The target was a helix-turn-helix DNA binding protein from Pipefishvirus.

Target sequence: MTTTTEAGSTASDEQKPKRNPPVYTDGLGEMLRSIRLYTGLSKVGMAVQMKVAVRTYQRVEAGDDEMPPGFLDTAQAIADRFDNEVADTIAVAEGMLGDSTGTVTIEVSGDPRNEWTRAVLGRAAFESGSITPILSGKAPTREAG

Starting antibody Fv, numbered sequentially along each chain: VH: QVQLVQSGAEVKKPGSSVKVSCKASGGTFSNKFFSWVRQAPGQGLEWMGWINAKSGYTNYAQKFQGRVIITADESSNTAYMELNSLKSEDTAVYYCAKIEIRESGDDIYYGFTGFDIWGQGTMVTVSS VL: DIVLTQTPLSLPVSLGDQASISCRSSQSIGESDLFSYLHWYLQKPGQSPKLLIYKASDRASGVPDRFSGSGSGTDFTLKISRVEAEDLGVYFCSQERFKKYFTFGAGTKLELK

Co-folded model of the target and the binder:
Amino acid sequence: MTTTTEAGSTASDEQKPKRNPPVYTDGLGEMLRSIRLYTGLSKVGMAVQMKVAVRTYQRVEAGDDEMPPGFLDTAQAIADRFDNEVADTIAVAEGMLGDSTGTVTIEVSGDPRNEWTRAVLGRAAFESGSITPILSGKAPTREAG
Amino acid sequence: QVQLVQSGAEVKKPGSSVKVSCKASGGTFSNKFFSWVRQAPGQGLEWMGWINAKSGYTNYAQKFQGRVIITADESSNTAYMELNSLKSEDTAVYYCAKIEIRESGDDIYYGFTGFDIWGQGTMVTVSS
Amino acid sequence: DIVLTQTPLSLPVSLGDQASISCRSSQSIGESDLFSYLHWYLQKPGQSPKLLIYKASDRASGVPDRFSGSGSGTDFTLKISRVEAEDLGVYFCSQERFKKYFTFGAGTKLELK
Repeated sequence: MTTTTEAGSTASDEQKPKRNPPVYTDGLGEMLRSIRLYTGLSKVGMAVQMKVAVRTYQRVEAGDDEMPPGFLDTAQAIADRFDNEVADTIAVAEGMLGDSTGTVTIEVSGDPRNEWTRAVLGRAAFESGSITPILSGKAPTREAG
Repeated sequence: QVQLVQSGAEVKKPGSSVKVSCKASGGTFSNKFFSWVRQAPGQGLEWMGWINAKSGYTNYAQKFQGRVIITADESSNTAYMELNSLKSEDTAVYYCAKIEIRESGDDIYYGFTGFDIWGQGTMVTVSS
Repeated sequence: DIVLTQTPLSLPVSLGDQASISCRSSQSIGESDLFSYLHWYLQKPGQSPKLLIYKASDRASGVPDRFSGSGSGTDFTLKISRVEAEDLGVYFCSQERFKKYFTFGAGTKLELK
């Protein structure tokens, strides 16, 4: 049995003594976490979207490092893009269906790097009822016969 | 096998319009989606837009927005592409094409297979 | 918009040669965007394009196994292990997005030396 502990969320120190960040900056990492959880991204996935090093993102979210200027604005922009992509995905699927009452079945890759798209597709499917995600390689046959 | 048959070649003057048809026949699954792709002589391929012939929902490439009108007649399995305000640069072979869409009852399967069925092409020549 | 850059634009070969065609994307395809996939088409002289490879590596129905596709992200390759006369023509890479448009590379002409 392996323990799958979220060590990054509870880690307080790195190899060298850390500087004393402002106390309220440490607490603002919780807002960053809230935005991330809203999208459903992992810390790695959020760091990729924010175009920052994963270790940097992890330390800022945990309150171990001072929050850089503009970090929350960047995170909010990612959430806004997420919302727009969810809405766009629903709109295209509904256009494909027209008046039909079924769903559009859409293949999704299980590759860990596909996290953003899986999050968008999953939210779209949950919110609309017009979309059925299916894992690649499990789709119906391509030919009728 | 689904086949796409397009209308015949056209010669047009600058400033006029052209309307090309594409009729789908064969196959037992109704794939209501038609795309239009063009190719200028000696040039590459350029996607213009697609239509769901059942709903009338259209999606146009930004380059053609405002000049292209894609329509369809579901009962005859025919799509149409009309290009307005023709210029000599619009001289090209115009293809209709389909992506693989499977319908089962009210459900649609989108598999990202590219354009696996193409019409024979319609040459449109724009010259004064 | 995603721009696809193919190299080479012309590839002279002898029958029986191996051939390799590159497609480079201005943005990452397929691994960070569920709705973005890379395809390959062959257009023989006087014919409509024909789907050859979809999703970077999957052969379309009826395509011989001498054709293989590979790559991910921004770099994709089509290989022909032994070129036959029926393989001559222009090869296009293309990207497909569910919510957006389709784009094509400029083409690579496979021709006899």

All structures and verdicts on binding here are computed predictions, with no experiment behind them.

## Round 1: Heavy-chain 109 and light-chain 61

Heavy-chain Y109→W and light-chain S61→K together came out about level with the starting design by the score. In CDR-H3, the tyrosine had rested against target T105, E107, A139 and P140, with a hydrogen bond to E107. Tryptophan kept an aromatic ring against the first three, traded target P140 for R142 and lost the bond. Light-chain position 61 made no lasting contact either way, and the start remained the running best.

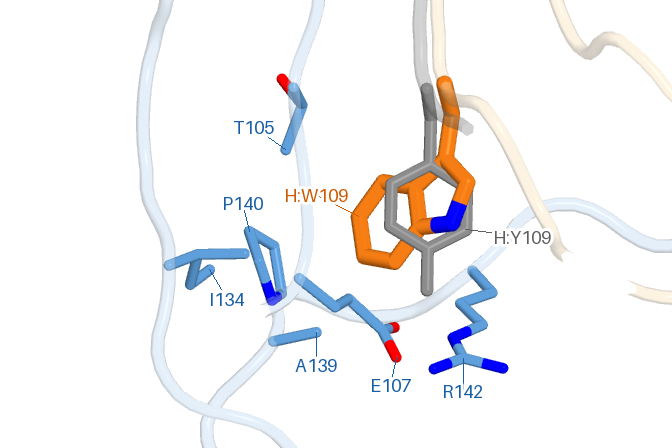
Heavy-chain Y109→W near target T105, E107, A139 and R142, with the old side chain in gray, the new one in orange and target residues in blue. Throughout, dashed lines are the polar contacts of just the one model drawn; only those that persist from model to model count as bonds in the text.

## Round 2: Light-chain 33 and 35

The calculation was indifferent to light-chain D33→S and F35→I, both in CDR-L1. Serine formed a backbone hydrogen bond with target T117, which aspartate had only grazed. Isoleucine retained phenylalanine's contacts with target T117 and L121 but no longer reached T89 or I106. The gain and loss may have canceled, or neither may have mattered much.

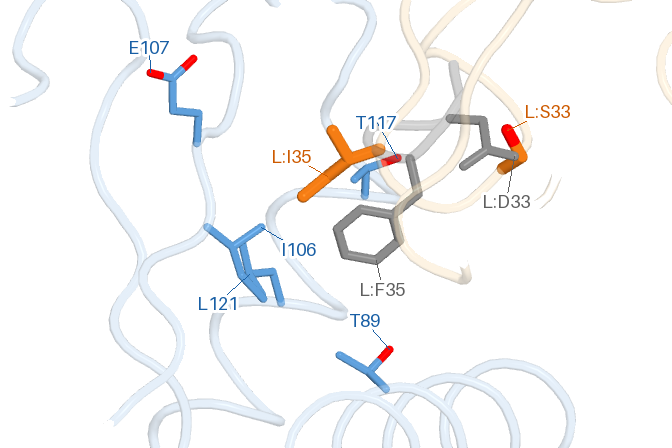
Light-chain D33→S and F35→I with target T89, I106, T117 and L121.

## Round 3: Heavy-chain 108

Heavy-chain I108→L gave about as good a predicted binder as the running best. Both isomers nestled against target M96, L97 and V104, and both made backbone-to-backbone hydrogen bonds from CDR-H3 to the target strand at T103 and T105. This hydrophobic patch apparently accepted either branching pattern.

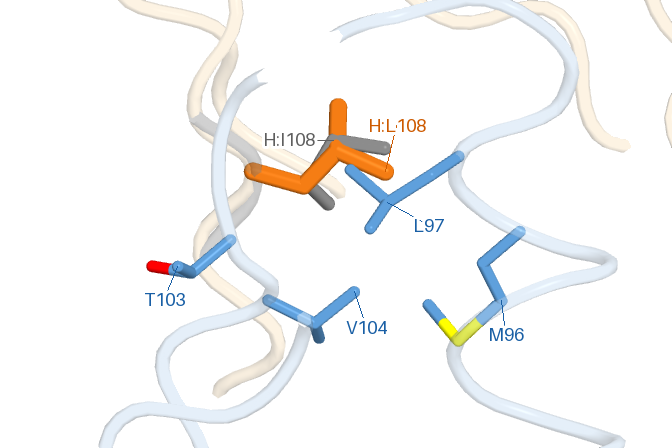
Heavy-chain I108→L beside target M96, L97, T103 and V104.

## Round 4: Light-chain 31

Light-chain E31→D made no real difference by the score. The CDR-L1 glutamate had leaned on target R113 and shared a backbone hydrogen bond with N114, while sitting near the like-charged D111. The shorter aspartate only brushed target N114, and elsewhere heavy-chain W50 met target V92. Relief from repulsion may have been offset by the lost contacts.

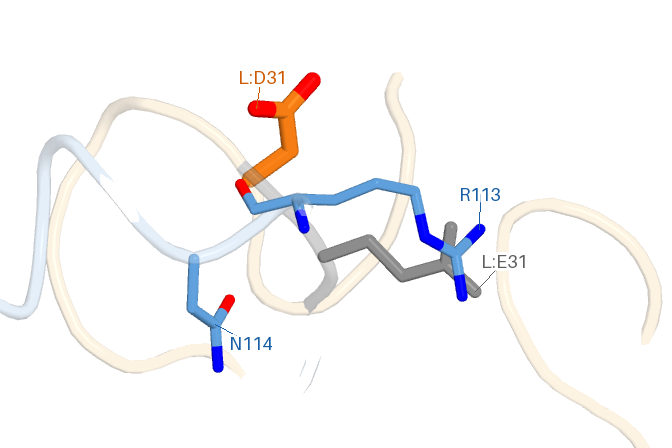
Light-chain E31→D with target R113 and N114.

## Round 5: Heavy-chain 54

Heavy-chain K54→R was neither favored nor disfavored by the calculation. Lysine in CDR-H2 had skimmed target S100, and arginine skimmed the neighboring D99. Although arginine can pair with an acidic side chain, no salt bridge appeared at this edge of the interface.

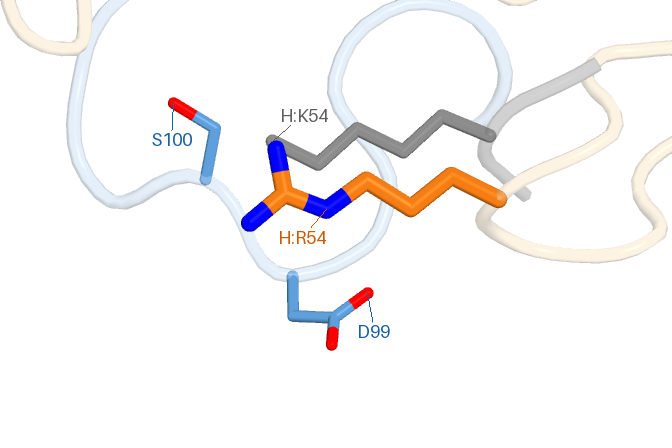
Heavy-chain K54→R near target D99 and S100.

## Round 6: Heavy-chain 50

With heavy-chain W50→F, the design was roughly tied with the running best by the score. The CDR-H2 tryptophan had made glancing contact with target M96, and the smaller ring had no consistent partner. Elsewhere, light-chain S32 picked up a backbone hydrogen bond with target R81. In this setting, the tryptophan seemed to have little contact to lose.

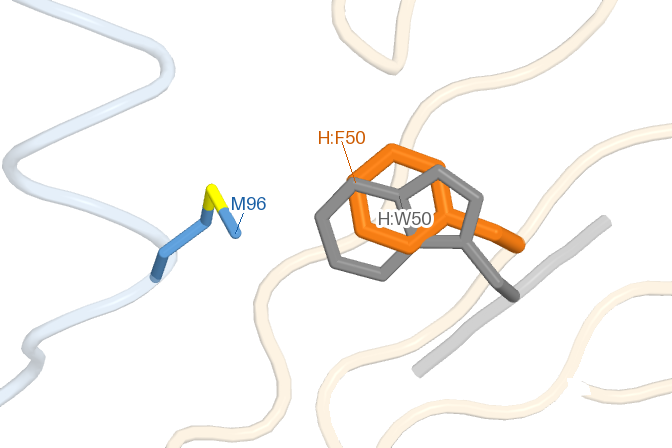
Heavy-chain W50→F with target M96.

## Round 7: Heavy-chain 113

Heavy-chain T113→K left predicted binding about where it was. The CDR-H3 threonine had not engaged the target, and the longer lysine only just reached target R142. So faint an encounter between two positive groups probably counted for little.

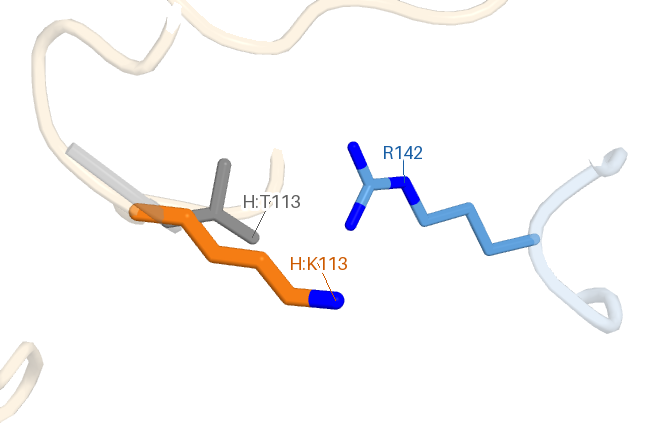
Heavy-chain T113→K near target R142.

## Round 8: Light-chain 31 and 34

Light-chain E31→I and L34→Q produced a design neither superior nor inferior by the score. Isoleucine stayed against target R113 and removed the negative charge near D111, but the backbone bond to N114 disappeared. Glutamine lost leucine's backbone bond with target T117 and only grazed that residue and E85. Any benefit from removing the charge may have been spent on those lost bonds.

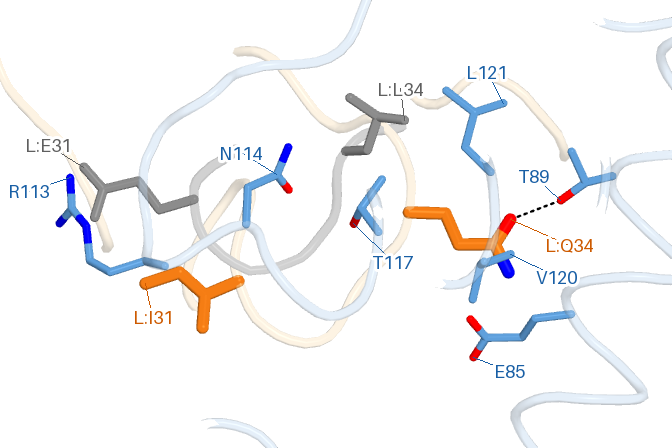
Light-chain E31→I and L34→Q with target E85, R113, N114 and T117.

## Round 9: Heavy-chain 100 and light-chain 54

The calculation showed no preference when heavy-chain E100→T was combined with light-chain Y54→M. The CDR-H3 glutamate had only a marginal contact with target R142, which threonine dropped. Light-chain position 54, in the framework, had no regular target partner before or after. Neither swap was kept, leaving the starting design as the running best.

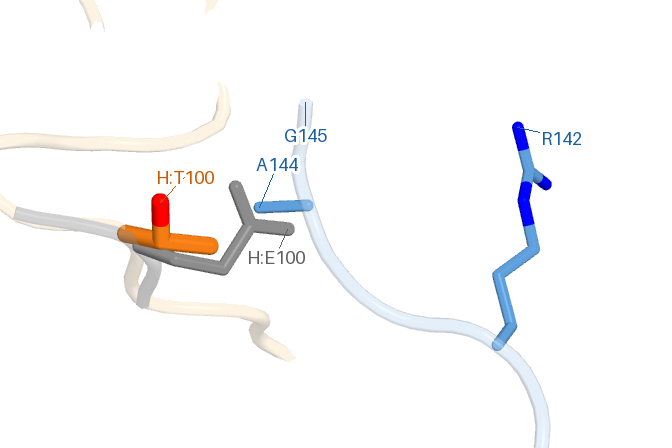
Heavy-chain E100→T near target R142, A144 and G145.

## Round 10: Light-chain 99

Light-chain K99→L made a better predicted binder and became the running best. The CDR-L3 lysine had lain along a target helix at D88 and V92. Leucine kept V92 and reached M96, matching a nonpolar side chain to two nonpolar target residues.

Meanwhile, the neighboring light-chain K100 formed a salt bridge with target D88. This single swap plausibly improved the division of labor, with leucine covering the greasy part of the helix and the remaining lysine meeting its charge.

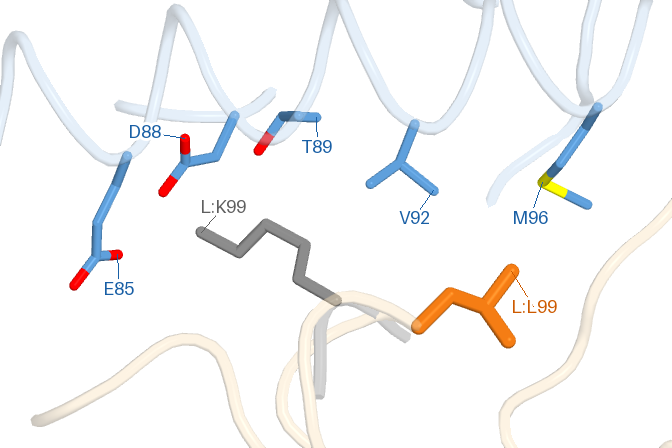
Light-chain K99→L with target D88, V92 and M96.

## Round 11: Heavy-chain 52 and 54

The calculation favored heavy-chain N52→F and K54→N, and both CDR-H2 swaps joined the running best. At position 52, asparagine had hydrogen-bonded to the backbone of target G95 and M96, whereas phenylalanine pressed against M96. Position 54 gave up its faint contact with target S100.

The surroundings of target M96 also reorganized. Heavy-chain W50 settled against it and target V92, and heavy-chain S55 bonded to its backbone, while heavy-chain F33 and Y110 and light-chain F98 lost touch with it. Aromatic rings suit methionine's flexible, polarizable side chain, which could explain the gain, but neither swap was tested alone.

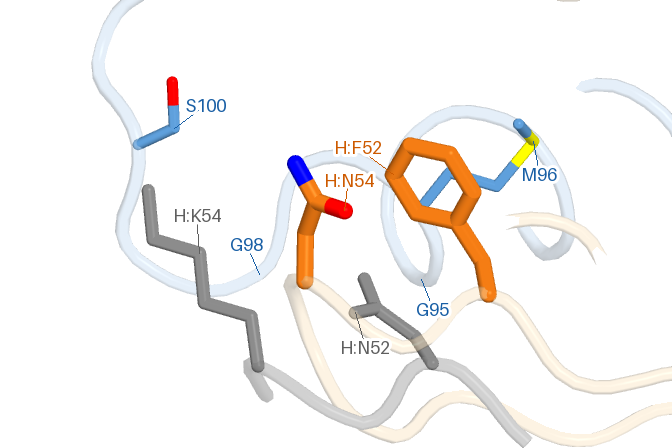
Heavy-chain N52→F and K54→N beside target G95, M96 and S100.

## Round 12: Heavy-chain 110 and light-chain 35

Heavy-chain Y110→F with light-chain F35→L was inferior by the score and was dropped. Removing the tyrosine hydroxyl preserved the CDR-H3 backbone bonds to target T105 and E107. In CDR-L1, leucine kept target T117 but lost L121, and heavy-chain I108 also slipped away from target L97. Thinner hydrophobic contact may have contributed, though the cost could not be assigned to either swap.

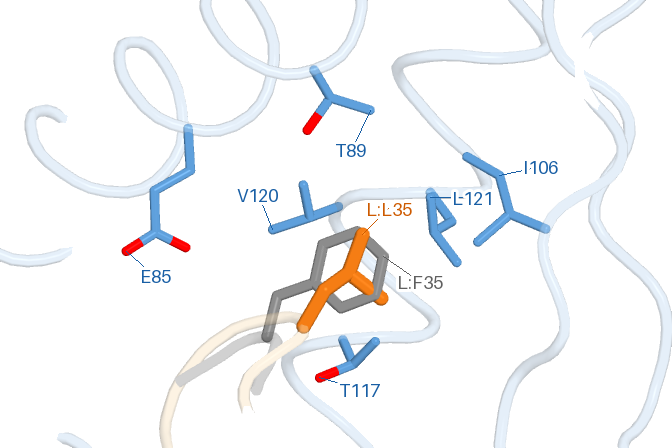
Light-chain F35→L near target T89, I106, T117 and L121.

## Round 13: Heavy-chain 33 and light-chain 35

Heavy-chain F33→L and light-chain F35→G were superior by the score as a pair, and both entered the running best. In CDR-H1, leucine lightly touched target M96, where phenylalanine had no longer made steady contact. In CDR-L1, glycine surrendered the ring's contacts with target T117 and L121.

The antibody also shifted on the target. Heavy-chain R102 bonded to the backbone of target T141, heavy-chain F112 met target E107, and light-chain Q27 gained a backbone bond with target K51. In exchange, light-chain S32, L99 and K100 respectively lost a backbone bond with target Q49, contact with V92 and the salt bridge to D88.

The contacts at the swapped positions did not explain the gain. Removing two bulky rings, along with glycine's backbone freedom, may have allowed a better overall fit.

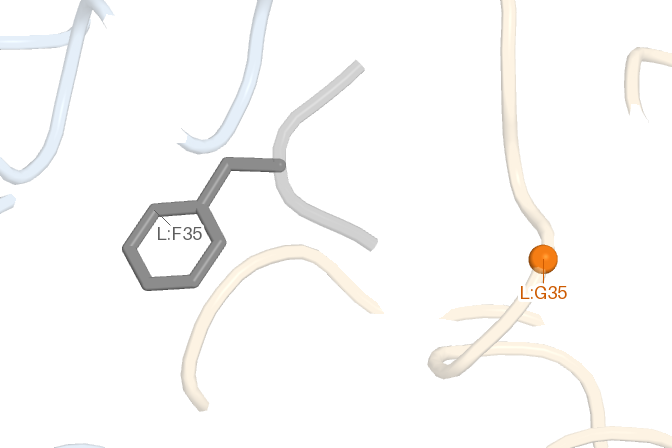
Light-chain F35→G, with the old binder laid onto the new pose and no target residue close enough to draw.

## Round 14: Heavy-chain 111 and light-chain 34

Heavy-chain G111→L plus light-chain L34→I yielded a poorer predicted binder, so neither was kept. The new CDR-H3 leucine pressed on target E107, which glycine had scarcely reached, while light-chain position 34 stayed out of steady contact.

Light-chain L99 regained target V92, but heavy-chain Y109 lost its hydrogen bond to target E107, heavy-chain I101 left target M96, and light-chain Q27 lost its bond with target K51. Nonpolar bulk beside the glutamate may have unsettled the loop, although the light-chain swap could also have contributed.

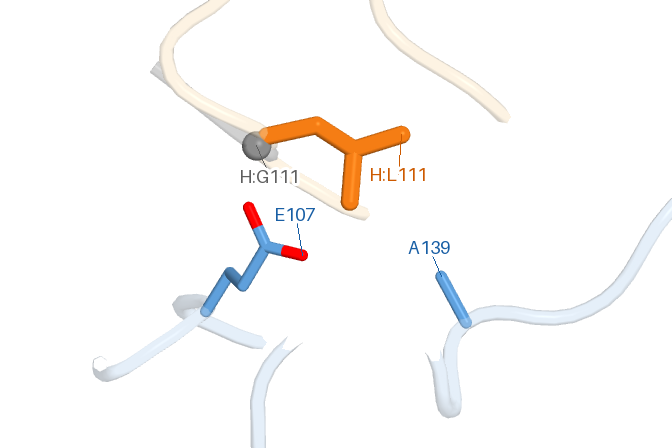
Heavy-chain G111→L with target E107 and A139.

## Round 15: Light-chain 30 and 34

Light-chain G30→L and L34→I were disfavored by the calculation, and the running best stood. Glycine had made backbone hydrogen bonds with target Q49 and W116, and leucine made neither. Position 34 again had no lasting partner.

Nearby, light-chain Q27 and I29 lost target K51 and A77, respectively. Heavy-chain R102 lost its bond to target T141, though heavy-chain D106 gained contact with target S100. Glycine may have let CDR-L1 approach closely, but L34→I appeared in both this setback and the previous one and could have altered the loop's shape.

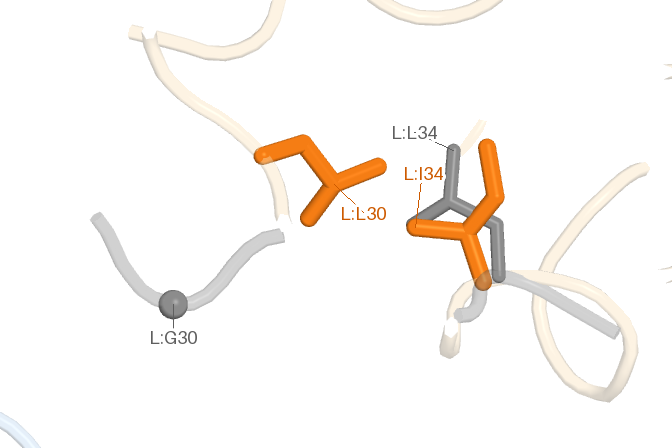
Light-chain G30→L and L34→I, with the old binder laid onto the new pose and no target residue near enough to show.

## Round 16: Heavy-chain 55 and light-chain 36

Heavy-chain S55→Y with light-chain S36→A proved inferior to the running best by the score. The CDR-H2 serine had touched target M96 and hydrogen-bonded to the backbone of G95 and M96. Tyrosine lay against target M96 and L97 without those bonds. At light-chain position 36, serine had grazed target S109, and alanine grazed both S109 and N114.

Heavy-chain D106 gained target S100, but heavy-chain R102 lost its bond to target T141, and light-chain K100 and Y101 lost packing against target T89 and E85, respectively. A small hydroxyl probably suited the exposed backbone at the helix end better than a large ring, though the swaps were not separated.

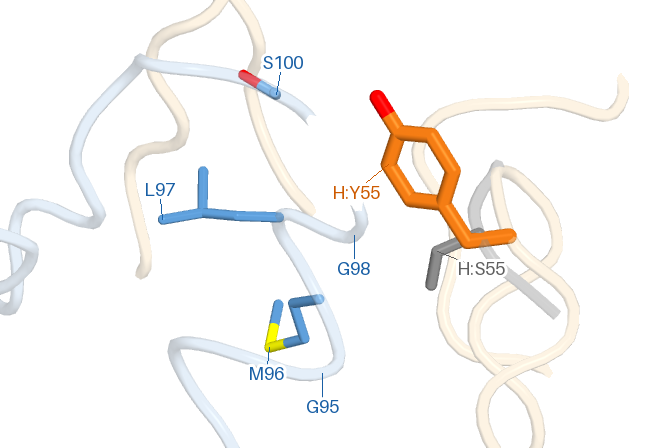
Heavy-chain S55→Y beside target G95, M96 and L97.

## The final design

The overall best came from round 13 and was a far better predicted binder than the start, with a confidently modeled interface. It carried heavy-chain F33→L, N52→F and K54→N, and light-chain F35→G and K99→L.

Final sequence: VH: QVQLVQSGAEVKKPGSSVKVSCKASGGTFSNKLFSWVRQAPGQGLEWMGWIFANSGYTNYAQKFQGRVIITADESSNTAYMELNSLKSEDTAVYYCAKIEIRESGDDIYYGFTGFDIWGQGTMVTVSS VL: DIVLTQTPLSLPVSLGDQASISCRSSQSIGESDLGSYLHWYLQKPGQSPKLLIYKASDRASGVPDRFSGSGSGTDFTLKISRVEAEDLGVYFCSQERFLKYFTFGAGTKLELK

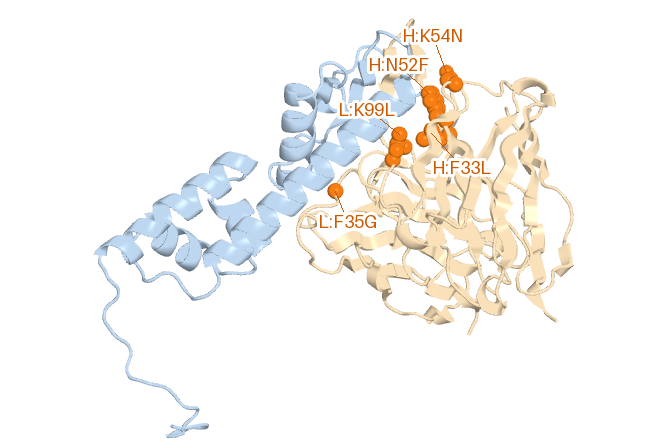
The whole final complex, with the target in pale blue, the binder in pale orange and side chains that differ from the start as orange spheres.

## What the predictions favored

The predictions favored nonpolar cover for the target helix around V92 and M96. Leucine at light-chain 99 was the only improvement isolated by a single swap, and aromatics at heavy-chain 50, 52 and 57 and light-chain 98 surrounded the same patch. The target's acidic residues had charged or polar partners: light-chain R97 for E85, light-chain Y101 for D88 and light-chain K55 for E107.

Along the target strand from T103 to E107, the best model relied on backbone pairing from heavy-chain 108 and 110. In the starting design, either isoleucine or leucine served at heavy-chain 108, and either tyrosine or tryptophan at 109.

On the evidence of paired swaps, the predictions also favored keeping some positions small: serine at heavy-chain 55, and glycine at heavy-chain 111 and light-chain 30 and 35. Merely trimming light-chain 35 to isoleucine or leucine brought no gain in the pairs tried, and swaps at the fringe did little. The thing to avoid, by these predictions, was added bulk that came at the expense of close hydrogen bonds.